# Substitutions in a Nanobody Against a Trm112p-like Protein

## The starting design and its position on the target

The target was a Trm112p-like protein from Pentapetalae, and the binder was a nanobody, a single antibody domain that binds mainly through three variable loops, CDR1 to CDR3. All structures and outcomes below were computed by a structure prediction model, not measured, and may not reflect real binding.

Target sequence: MRLITHNMLSCNIKGVTNGFPLKIEAEKVIEKEVDFNPEFLRHMFAKIEWKALVEAARSLGYAELPEDSSDATAIESSVDDESLLKKLHHALLELHLEEGALVCPETGRKFPVNKGIPNMLLHEDEV

Starting nanobody: EVQLVESGGGLVQAGGSLRLSCVASGIPLYILMMAWYRQPPGNERDWVATIIVGVKFTADSVKGRFTVSRDNAKNTLYLQMNSLEPEDTATYYCWDDDFDIWGQGTLVTVSS

A model of the two together, with the target as the first chain:
């Protein structure tokens, strides 16, 4: 599971109001190279929740993202900062949670991740 | 084995519309991240559109003309292409992140 996908996921259990971001329990993390595409990254940046990405990246062992959302906003206004775009690229696209779990921050419900695929299916009593 | 099969390509006049389909088969996909790419004749493969958990992203060159969508019940990704231009002539490919696989492509030819 890539972190761009994690940033788009929430716990959808009936009655949950604070199901974002999902907490990460990492058992196996891998890295896969992805071709750098600045246009794609600028589009992704406009729609991601920065703080959730920083915390998720740290859970996978990557701590080079700026913590402050004002520094992240500089990506949107500064198209020429390739160093920051490359850090964003690595965190969003090249880090993979291969084995572990995603955990609802409100209920503690665990969604397993196996072979890089999260199982987000809800039980009948959760809908 | 998981396979991606594109369809809906063909010859169309400038200003026309086409809808491309990409059917995922072999096993049920947890459809989280999928994309469309295109390869114009004699050129490299270019990003067109991505869908992640229902959030849609579109390249600037096709913004307002092309729309990516997905039917999770059918494991099918769509590309609605409107106001087609000769520059949109390419082979269009479907890609799936979960399995890191590509379809065979479907040719779109836009005549002036």
């Amino acid at each position: 599971m890539r972190l761009i996908t994690h940033n788009m996921l929430s716990c959808n259990i009936k009655g949950v109001t604070n199901g974002f971001p999902l907490k990460i329990e990492a058992e196996k993390v891998i890295e896969k190279e992805v071709d750098f595409n600045p246009e794609f990254l600028r589009h992704m940046f406009a729609k991601i929740e920065w703080k959730a990405l920083v915390e998720a990246a740290r859970s996978l062992g990557y701590a080079e993202l700026p913590e402050d959302s004002s520094d992240a906003t500089a990506i949107e206004s500064s198209v020429d900062d390739e160093s920051l775009l490359k850090k964003l690229h690595h965190a969003l696209l090249e880090l993979h949670l291969e084995e572990g779990a995603l955990v609802c921050p409100e209920t503690g419900r665990k969604f397993p991740v196996n072979k890089g695929i999260p199982n987000m299916l809800l039980h009948e009593d959760e809908v | 084995e998981v396979q991606l099969v594109e369809s809906g390509g063909g010859l169309v006049q400038a200003g026309g519309s086409l809808r491309l389909s990409c059917v995922a088969s072999g096993i049920p996909l947890y459809i989280l991240m999928m994309a469309w790419y295109r390869q114009p004749p004699g050129n490299e493969r270019d990003w067109v559109a991505t869908i992640i958990v229902g959030v849609k992203f579109t390249a600037d060159s096709v913004k307002g003309r092309f729309t990516v969508s997905r039917d999770n019940a059918k494991n099918t990704l769509y590309l609605q292409m409107n106001s087609l231009e000769p520059e949109d002539t390419a082979t269009y490919y479907c890609w799936d992140d979960d399995f890191d696989i590509w379809g065979q492509g479907t040719l779109v030819t836009v005549s002036s």

Residues are numbered sequentially along each chain as shown.

The nanobody lay across two helical stretches of the target and the loops beside them. In CDR2, I52 packed on target residues I4, T5 and M8, V53 on M8 and L9, and V55 on M8. F57 covered M8, H43, M44 and K47, while T50 lay against F40. The backbone of K56 hydrogen-bonded to K47. Framework residue W47 packed on E39, F40 and H43. Its neighbour at the interface, D60, hydrogen-bonded to H43 and, through its backbone, to E39, although its negative charge also lay close to that of E39.

CDR1 and CDR3 met the target's loops. Y30 touched L121, and L32 packed on T5, L9 and P118. D97 formed a salt bridge with R2, while D98 and F99 both packed on I117. The surface therefore offered a largely hydrophobic centre with charged groups around it. Each step below changed the working design, the best version so far, and was compared with it.

## I52→Y

The first substitution put tyrosine in place of isoleucine at CDR2 position 52, and the variant scored far below the working design, which stayed as it was. I52 had packed on the target's I4, T5 and M8; with Y52, the model gave no reliable placement of the nanobody. Tyrosine is larger and carries a polar hydroxyl, so it may have been too bulky for the space isoleucine filled.

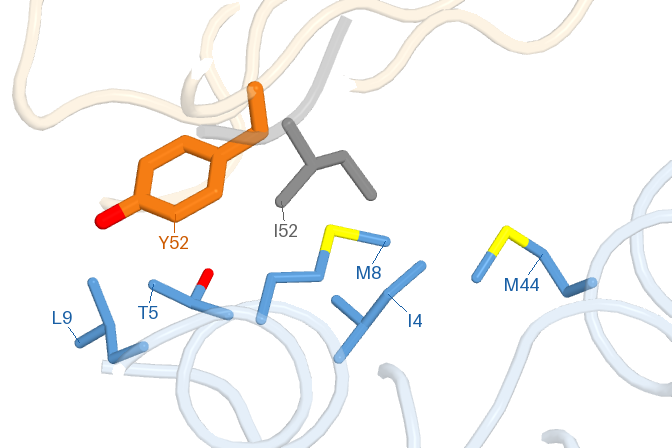
Close-up of I52→Y with target residues I4, T5, M8, L9 and M44; the old side chain is gray, the new one orange and the target's residues blue. Throughout, dashed lines are the polar contacts of just the one model drawn; a bond that most other predictions lack is treated as absent in the text.

## I52→K

Lysine at the same position was also a far poorer predicted binder, and I52 was kept. Again the model could not settle on a docked arrangement, so no new contacts can be read with confidence. A likely reason is that lysine's positive charge was poorly matched to a site lined by the hydrophobic side chains of I4 and M8.

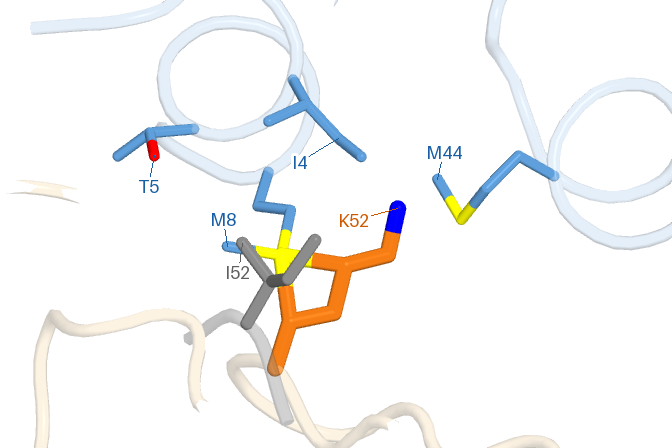
Close-up of I52→K with target residues I4, T5, M8 and M44.

## F99→E

Replacing the CDR3 phenylalanine at position 99 with glutamate left computed binding about level, and the working design was unchanged. F99 had packed on the target's I117, a contact E99 did not hold steadily. L32 also lost T5 and P118. In exchange, I31 packed on P118, and M33 on F40 and L93. These new hydrophobic contacts may have offset the losses.

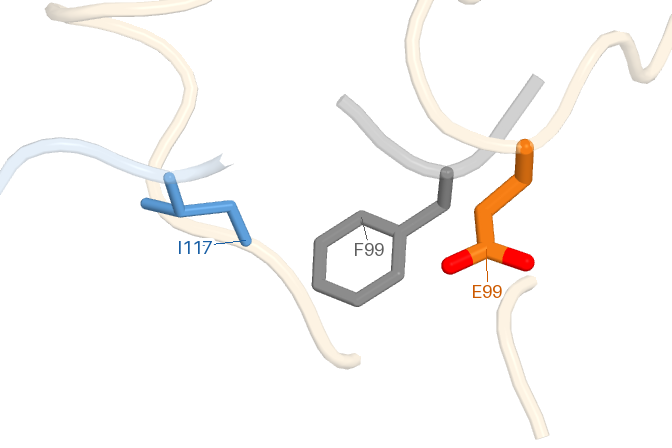
Close-up of F99→E with target residue I117.

## Y30→L

Leucine for tyrosine at CDR1 position 30 made little difference to the prediction, and Y30 stayed. The tyrosine had packed on L121 of the target; L30 made no lasting contact, and the neighbouring loop's D98 let go of I117. That these losses cost so little suggests that neither contact contributed much to the computed result.

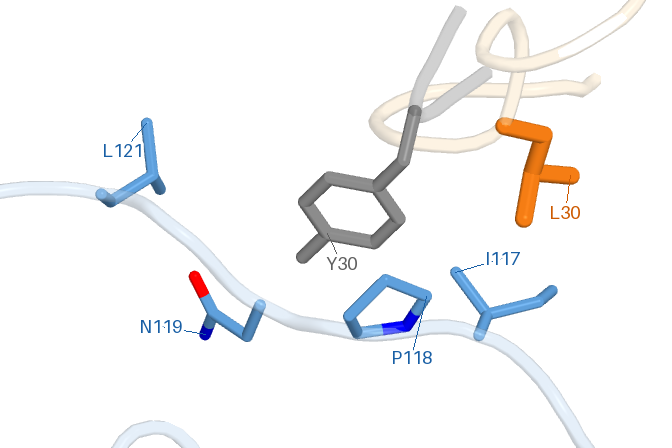
Close-up of Y30→L with target residues I117, P118, N119 and L121.

## F57→Y

This substitution, which adds a hydroxyl to the CDR2 aromatic ring at position 57, was predicted to impair binding, so F57 was retained. F57 had packed on M8, H43, M44 and K47. Y57 kept the last three and gained F40, but lost M8, while D98 lost I117. The added polar group may have fitted less well beside the target's hydrophobic side chains.

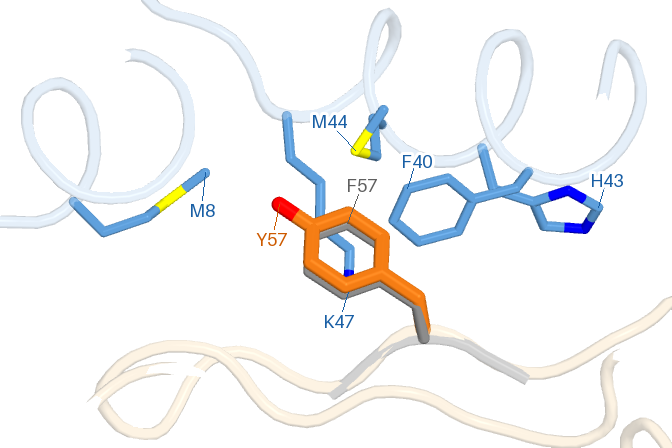
Close-up of F57→Y with target residues M8, F40, H43, M44 and K47.

## Y30→I

With isoleucine at position 30, the nanobody scored above the working design and replaced it, so I30 was carried forward. The contact did not grow: Y30 had packed on L121, whereas I30 only grazed it. Leucine had likewise given up this contact without any predicted gain, so neither the lost contact nor hydrophobicity alone explains the improvement.

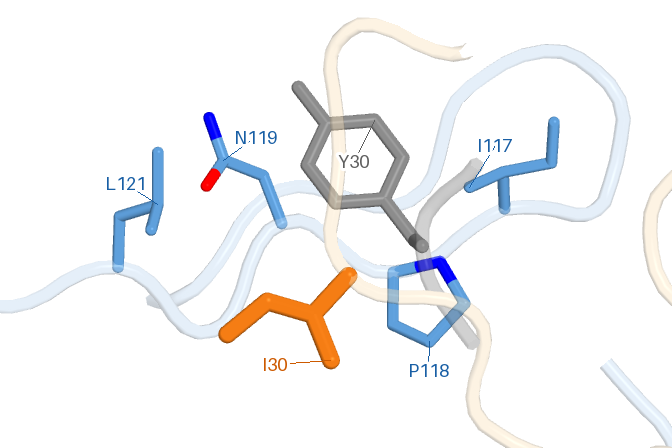
Close-up of Y30→I with target residues I117, P118, N119 and L121.

## V53→I

Adding one carbon to the CDR2 side chain at position 53 lowered computed binding, and V53 remained. Both the old valine and the new isoleucine packed on the target's M8 and L9. The recorded difference lay next door, where the binder's L32 lost its contact with L9. The larger side chain may have crowded this patch.

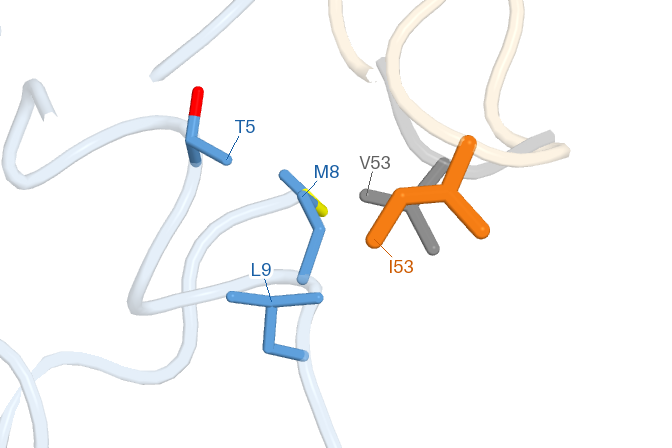
Close-up of V53→I with target residues T5, M8 and L9.

## M33→E

Glutamate in place of methionine at CDR1 position 33 gave a far poorer predicted binder, and the working design stood. M33 had made only marginal contact with R2, I4 and T5. E33 appeared to do more, forming a salt bridge with R2 and a hydrogen bond to T5, while F57 packed on M8. Even so, the prediction fell sharply. One possible reason is the cost of placing a charge near hydrophobic I4, when D97 already paired with R2.

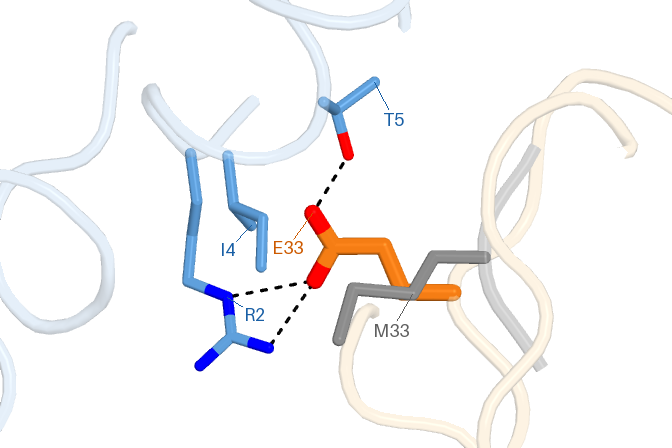
Close-up of M33→E with target residues R2, I4 and T5.

## P28→N + D98→S

This step paired asparagine for proline at CDR1 position 28 with serine for aspartate at CDR3 position 98. Together they were predicted to improve binding, and both entered the working design. Neither P28 nor N28 made a steady contact with the target. D98 and S98 both packed on I117, but serine did so without a charge, which may suit a hydrophobic neighbour better. The two were not tested apart, so the gain cannot be assigned to either.

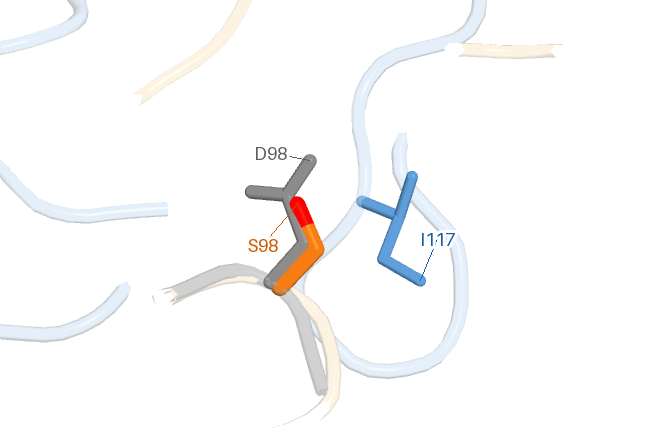
Close-up of D98→S with target residue I117.

## K56→Q

Exchanging the CDR2 lysine at position 56 for glutamine produced no appreciable change in the prediction, and K56 was kept. Before and after, the residue's backbone hydrogen-bonded to the target's K47. Because that bond does not depend on the side chain, its survival fits the level result.

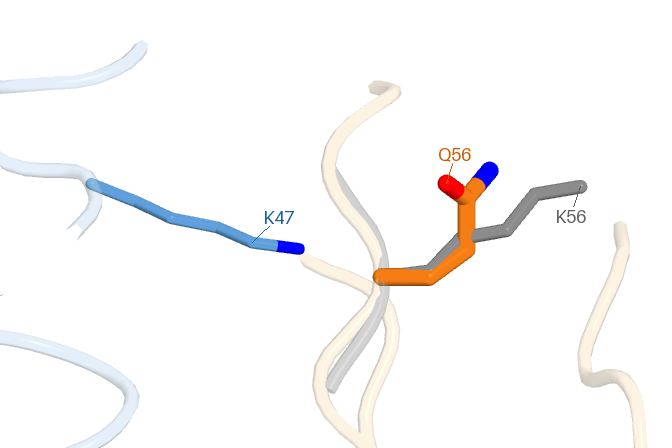
Close-up of K56→Q with target residue K47.

## I30→E

Glutamate at position 30, now tested against isoleucine, scored about the same, and I30 stayed in place. In the current working design, I30 no longer held a steady contact with the target, and E30 made none either. A side chain this detached probably has little direct influence, even when it gains a charge.

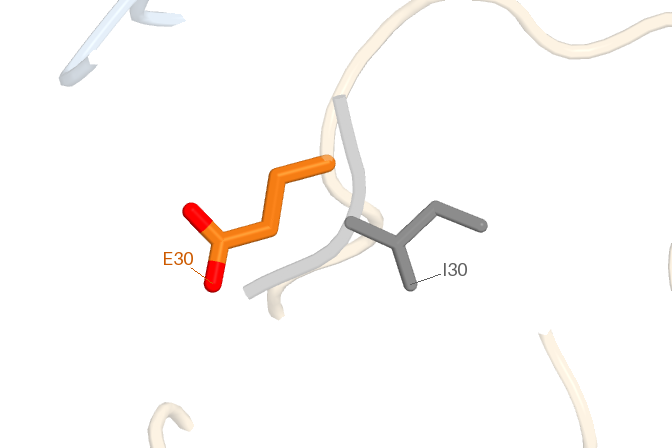
Close-up of I30→E; no target residue is close enough to be drawn.

## D97→P

Proline for aspartate at CDR3 position 97 brought a large predicted loss, and D97 was retained. D97 had packed on R2 and formed a salt bridge with it; P97 kept only a backbone hydrogen bond to R2. Elsewhere, L32 lost P118, I52 exchanged T5 for M44, and K56 lost its backbone bond to K47, while M33 gained I4. Removing the negative charge opposite positively charged R2 is a plausible main cause.

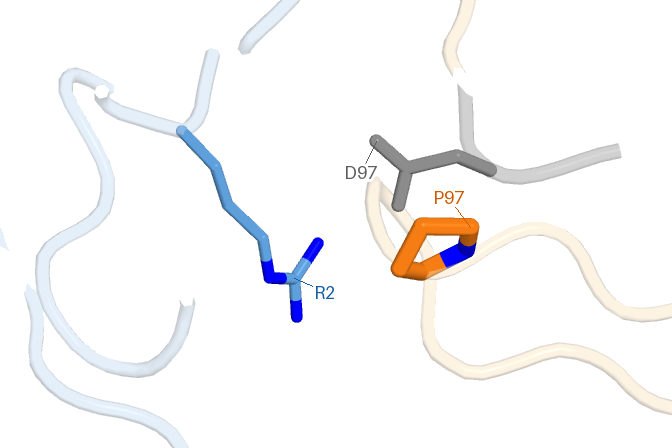
Close-up of D97→P with target residue R2.

## T50→M + D97→H

Methionine at CDR2 position 50 and histidine at CDR3 position 97, introduced together, scored far below the working design, and neither was adopted. M50 packed on F40, as T50 had. H97 packed on M1 and R2 and formed hydrogen bonds with R2, but the salt bridge was gone. W47 lost E39, I52 lost T5 and V55 lost M8, while M33 gained I4. The missing negative charge at 97 may again have mattered, though the pairing leaves the share of each substitution open.

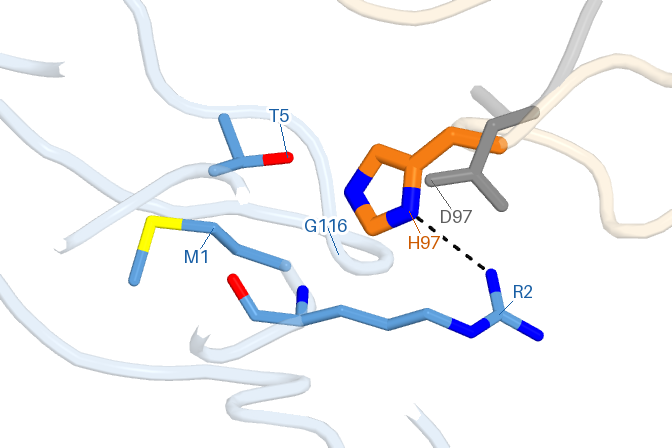
Close-up of D97→H with target residues M1, R2, T5 and G116.

## F99→Y

Tyrosine in place of phenylalanine at position 99 was predicted to bind about equally well, so F99 remained. Both aromatic side chains packed on the target's I117. The added hydroxyl had no visible effect on that contact, in keeping with the even outcome.

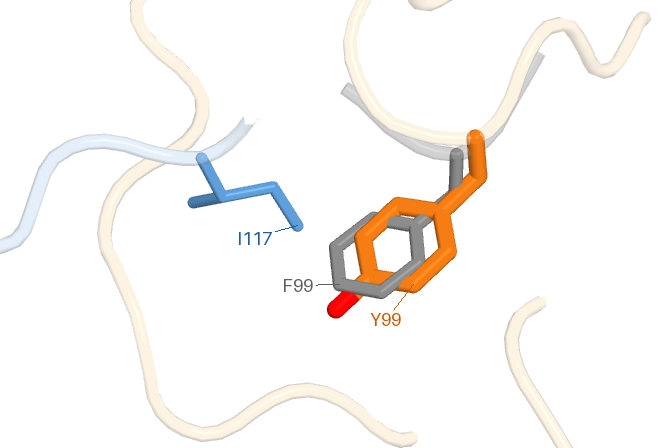
Close-up of F99→Y with target residue I117.

## T58→N

Asparagine for threonine at position 58, near the end of CDR2, left the computed result essentially level, and T58 was kept. T58 had only brushed the target's H43, whereas the backbone of N58 hydrogen-bonded to it. That extra bond brought no clear predicted gain.

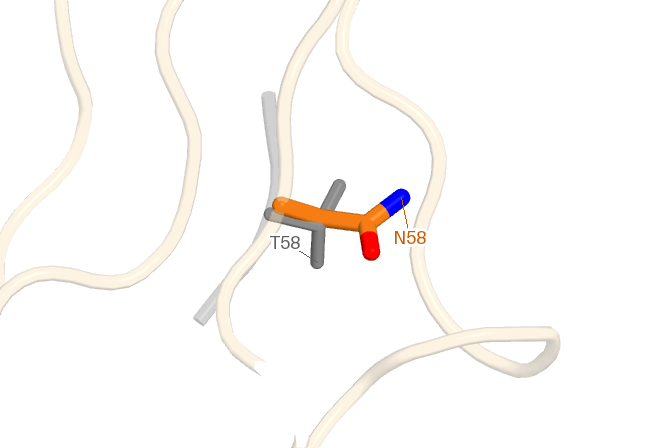
Close-up of T58→N; no target residue is close enough to be drawn.

## T58→D

Aspartate at the same position also matched the working design, which again went unchanged. As with asparagine, the slight contact between T58 and H43 became a backbone hydrogen bond. The negative charge neither helped nor harmed noticeably, perhaps because the side chain itself had no recorded role at the interface.

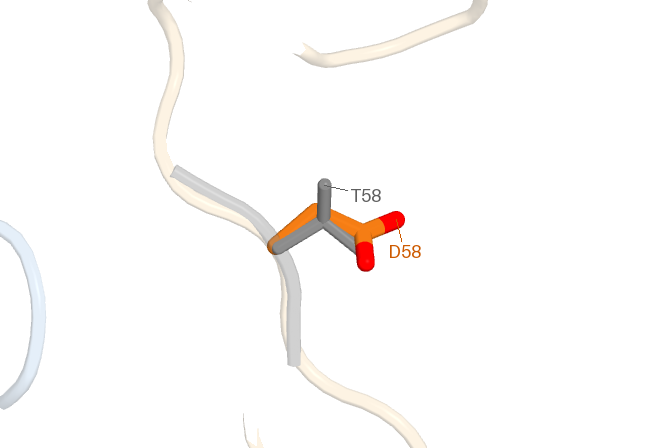
Close-up of T58→D; no target residue is close enough to be drawn.

## I52→V

Valine at position 52 performed on a par with isoleucine in the prediction, and I52 was retained. V52 packed on the same target residues, I4, T5 and M8, and F57 additionally reached I4. Valine is smaller but still hydrophobic and branched next to the backbone, which may be why it was tolerated where tyrosine and lysine were not.

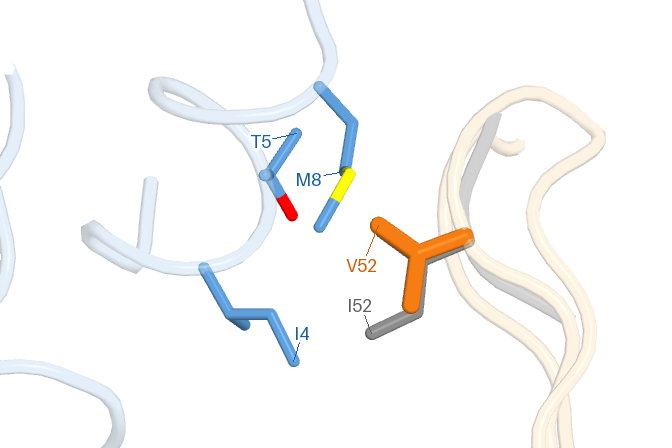
Close-up of I52→V with target residues I4, T5 and M8.

## I52→L

Leucine, an isomer of isoleucine, was nevertheless a far poorer predicted binder at position 52, and I52 stayed. L52 still packed on I4, T5 and M8, and M33 gained I4, but V55 lost M8. Since size and hydrophobicity were matched, the different branching of the side chain may be what mattered; the listed contacts alone do not account for so large a drop.

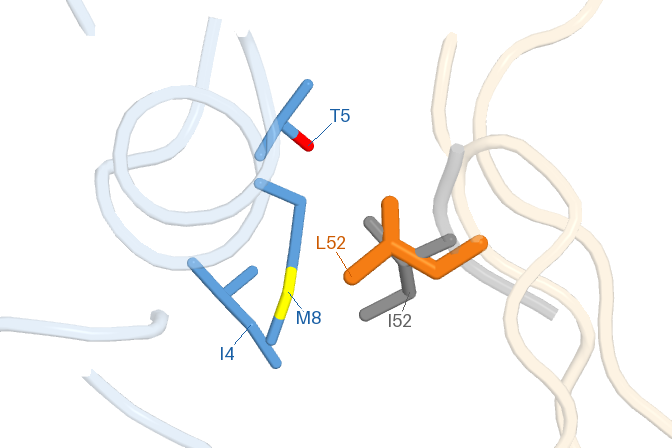
Close-up of I52→L with target residues I4, T5 and M8.

## F57→V

Valine in place of phenylalanine at position 57 raised computed binding, and V57 joined the working design. Like F57 in that design, V57 packed on F40, H43, M44 and K47. I52 gained M44, while K56 lost its backbone hydrogen bond to K47. The smaller side chain may have let its surroundings pack more favourably, in line with the poorer result for the bulkier tyrosine.

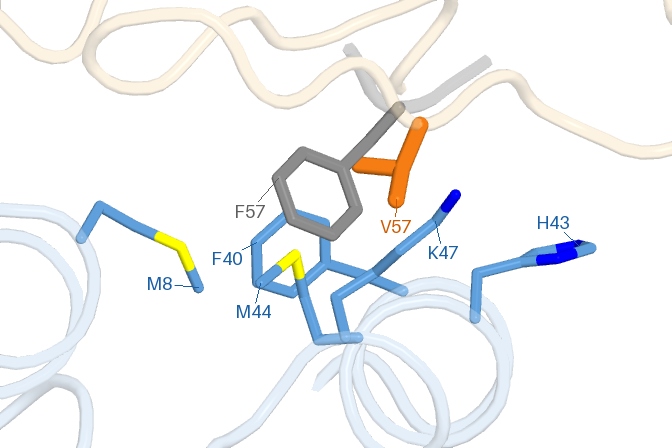
Close-up of F57→V with target residues M8, F40, H43, M44 and K47.

## The resulting nanobody

The last working design was also the best overall. It carried P28→N, Y30→I, F57→V and D98→S, and scored far above the starting design.

Final nanobody: EVQLVESGGGLVQAGGSLRLSCVASGINLIILMMAWYRQPPGNERDWVATIIVGVKVTADSVKGRFTVSRDNAKNTLYLQMNSLEPEDTATYYCWDDSFDIWGQGTLVTVSS

Its modelled interface kept I52 on I4, T5 and M8, with M44 added, and D97 in its salt bridge with R2. V57 covered F40, H43, M44 and K47, and S98 and F99 remained on I117.

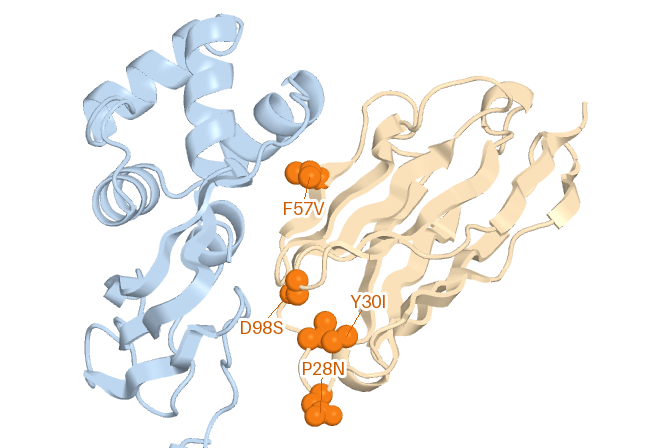
The whole final complex, with the target in pale blue, the binder in pale orange, and the side chains that differ from the start as orange spheres.

## What this target asks of a binder

The predictions favor a compact hydrophobic centre in CDR2. Position 52, facing I4, T5 and M8, wants isoleucine or valine, both branched next to the backbone; leucine, tyrosine and lysine all brought large predicted losses. Position 53, against M8 and L9, favored valine over isoleucine. At position 57, beside F40, H43, M44 and K47, valine did better than phenylalanine, and tyrosine did worse.

The charged edge needs a different side chain. Aspartate at 97 pairs with R2, and the proline variant supports keeping it. The histidine variant agrees, but less cleanly, because T50 changed at the same time. A further negative charge is not automatically useful: glutamate at 33 also reached R2, yet was strongly disfavored.

Other positions were more forgiving. Position 99 accepted phenylalanine, tyrosine or glutamate, and the changes tried at 56 and 58 had little effect. At position 30, isoleucine improved on tyrosine for reasons the contacts do not show, while glutamate then matched isoleucine. Serine at 98 is compatible with I117, but its benefit remains tied to asparagine at 28. W47 and D60 contribute contacts in the model, but neither was varied, so their importance remains untested.

Overall, the predictions favor small, well-shaped hydrophobic side chains over the helices and a negative charge opposite R2. They advise against bulk or charge at position 52, and against judging a substitution by its number of contacts alone.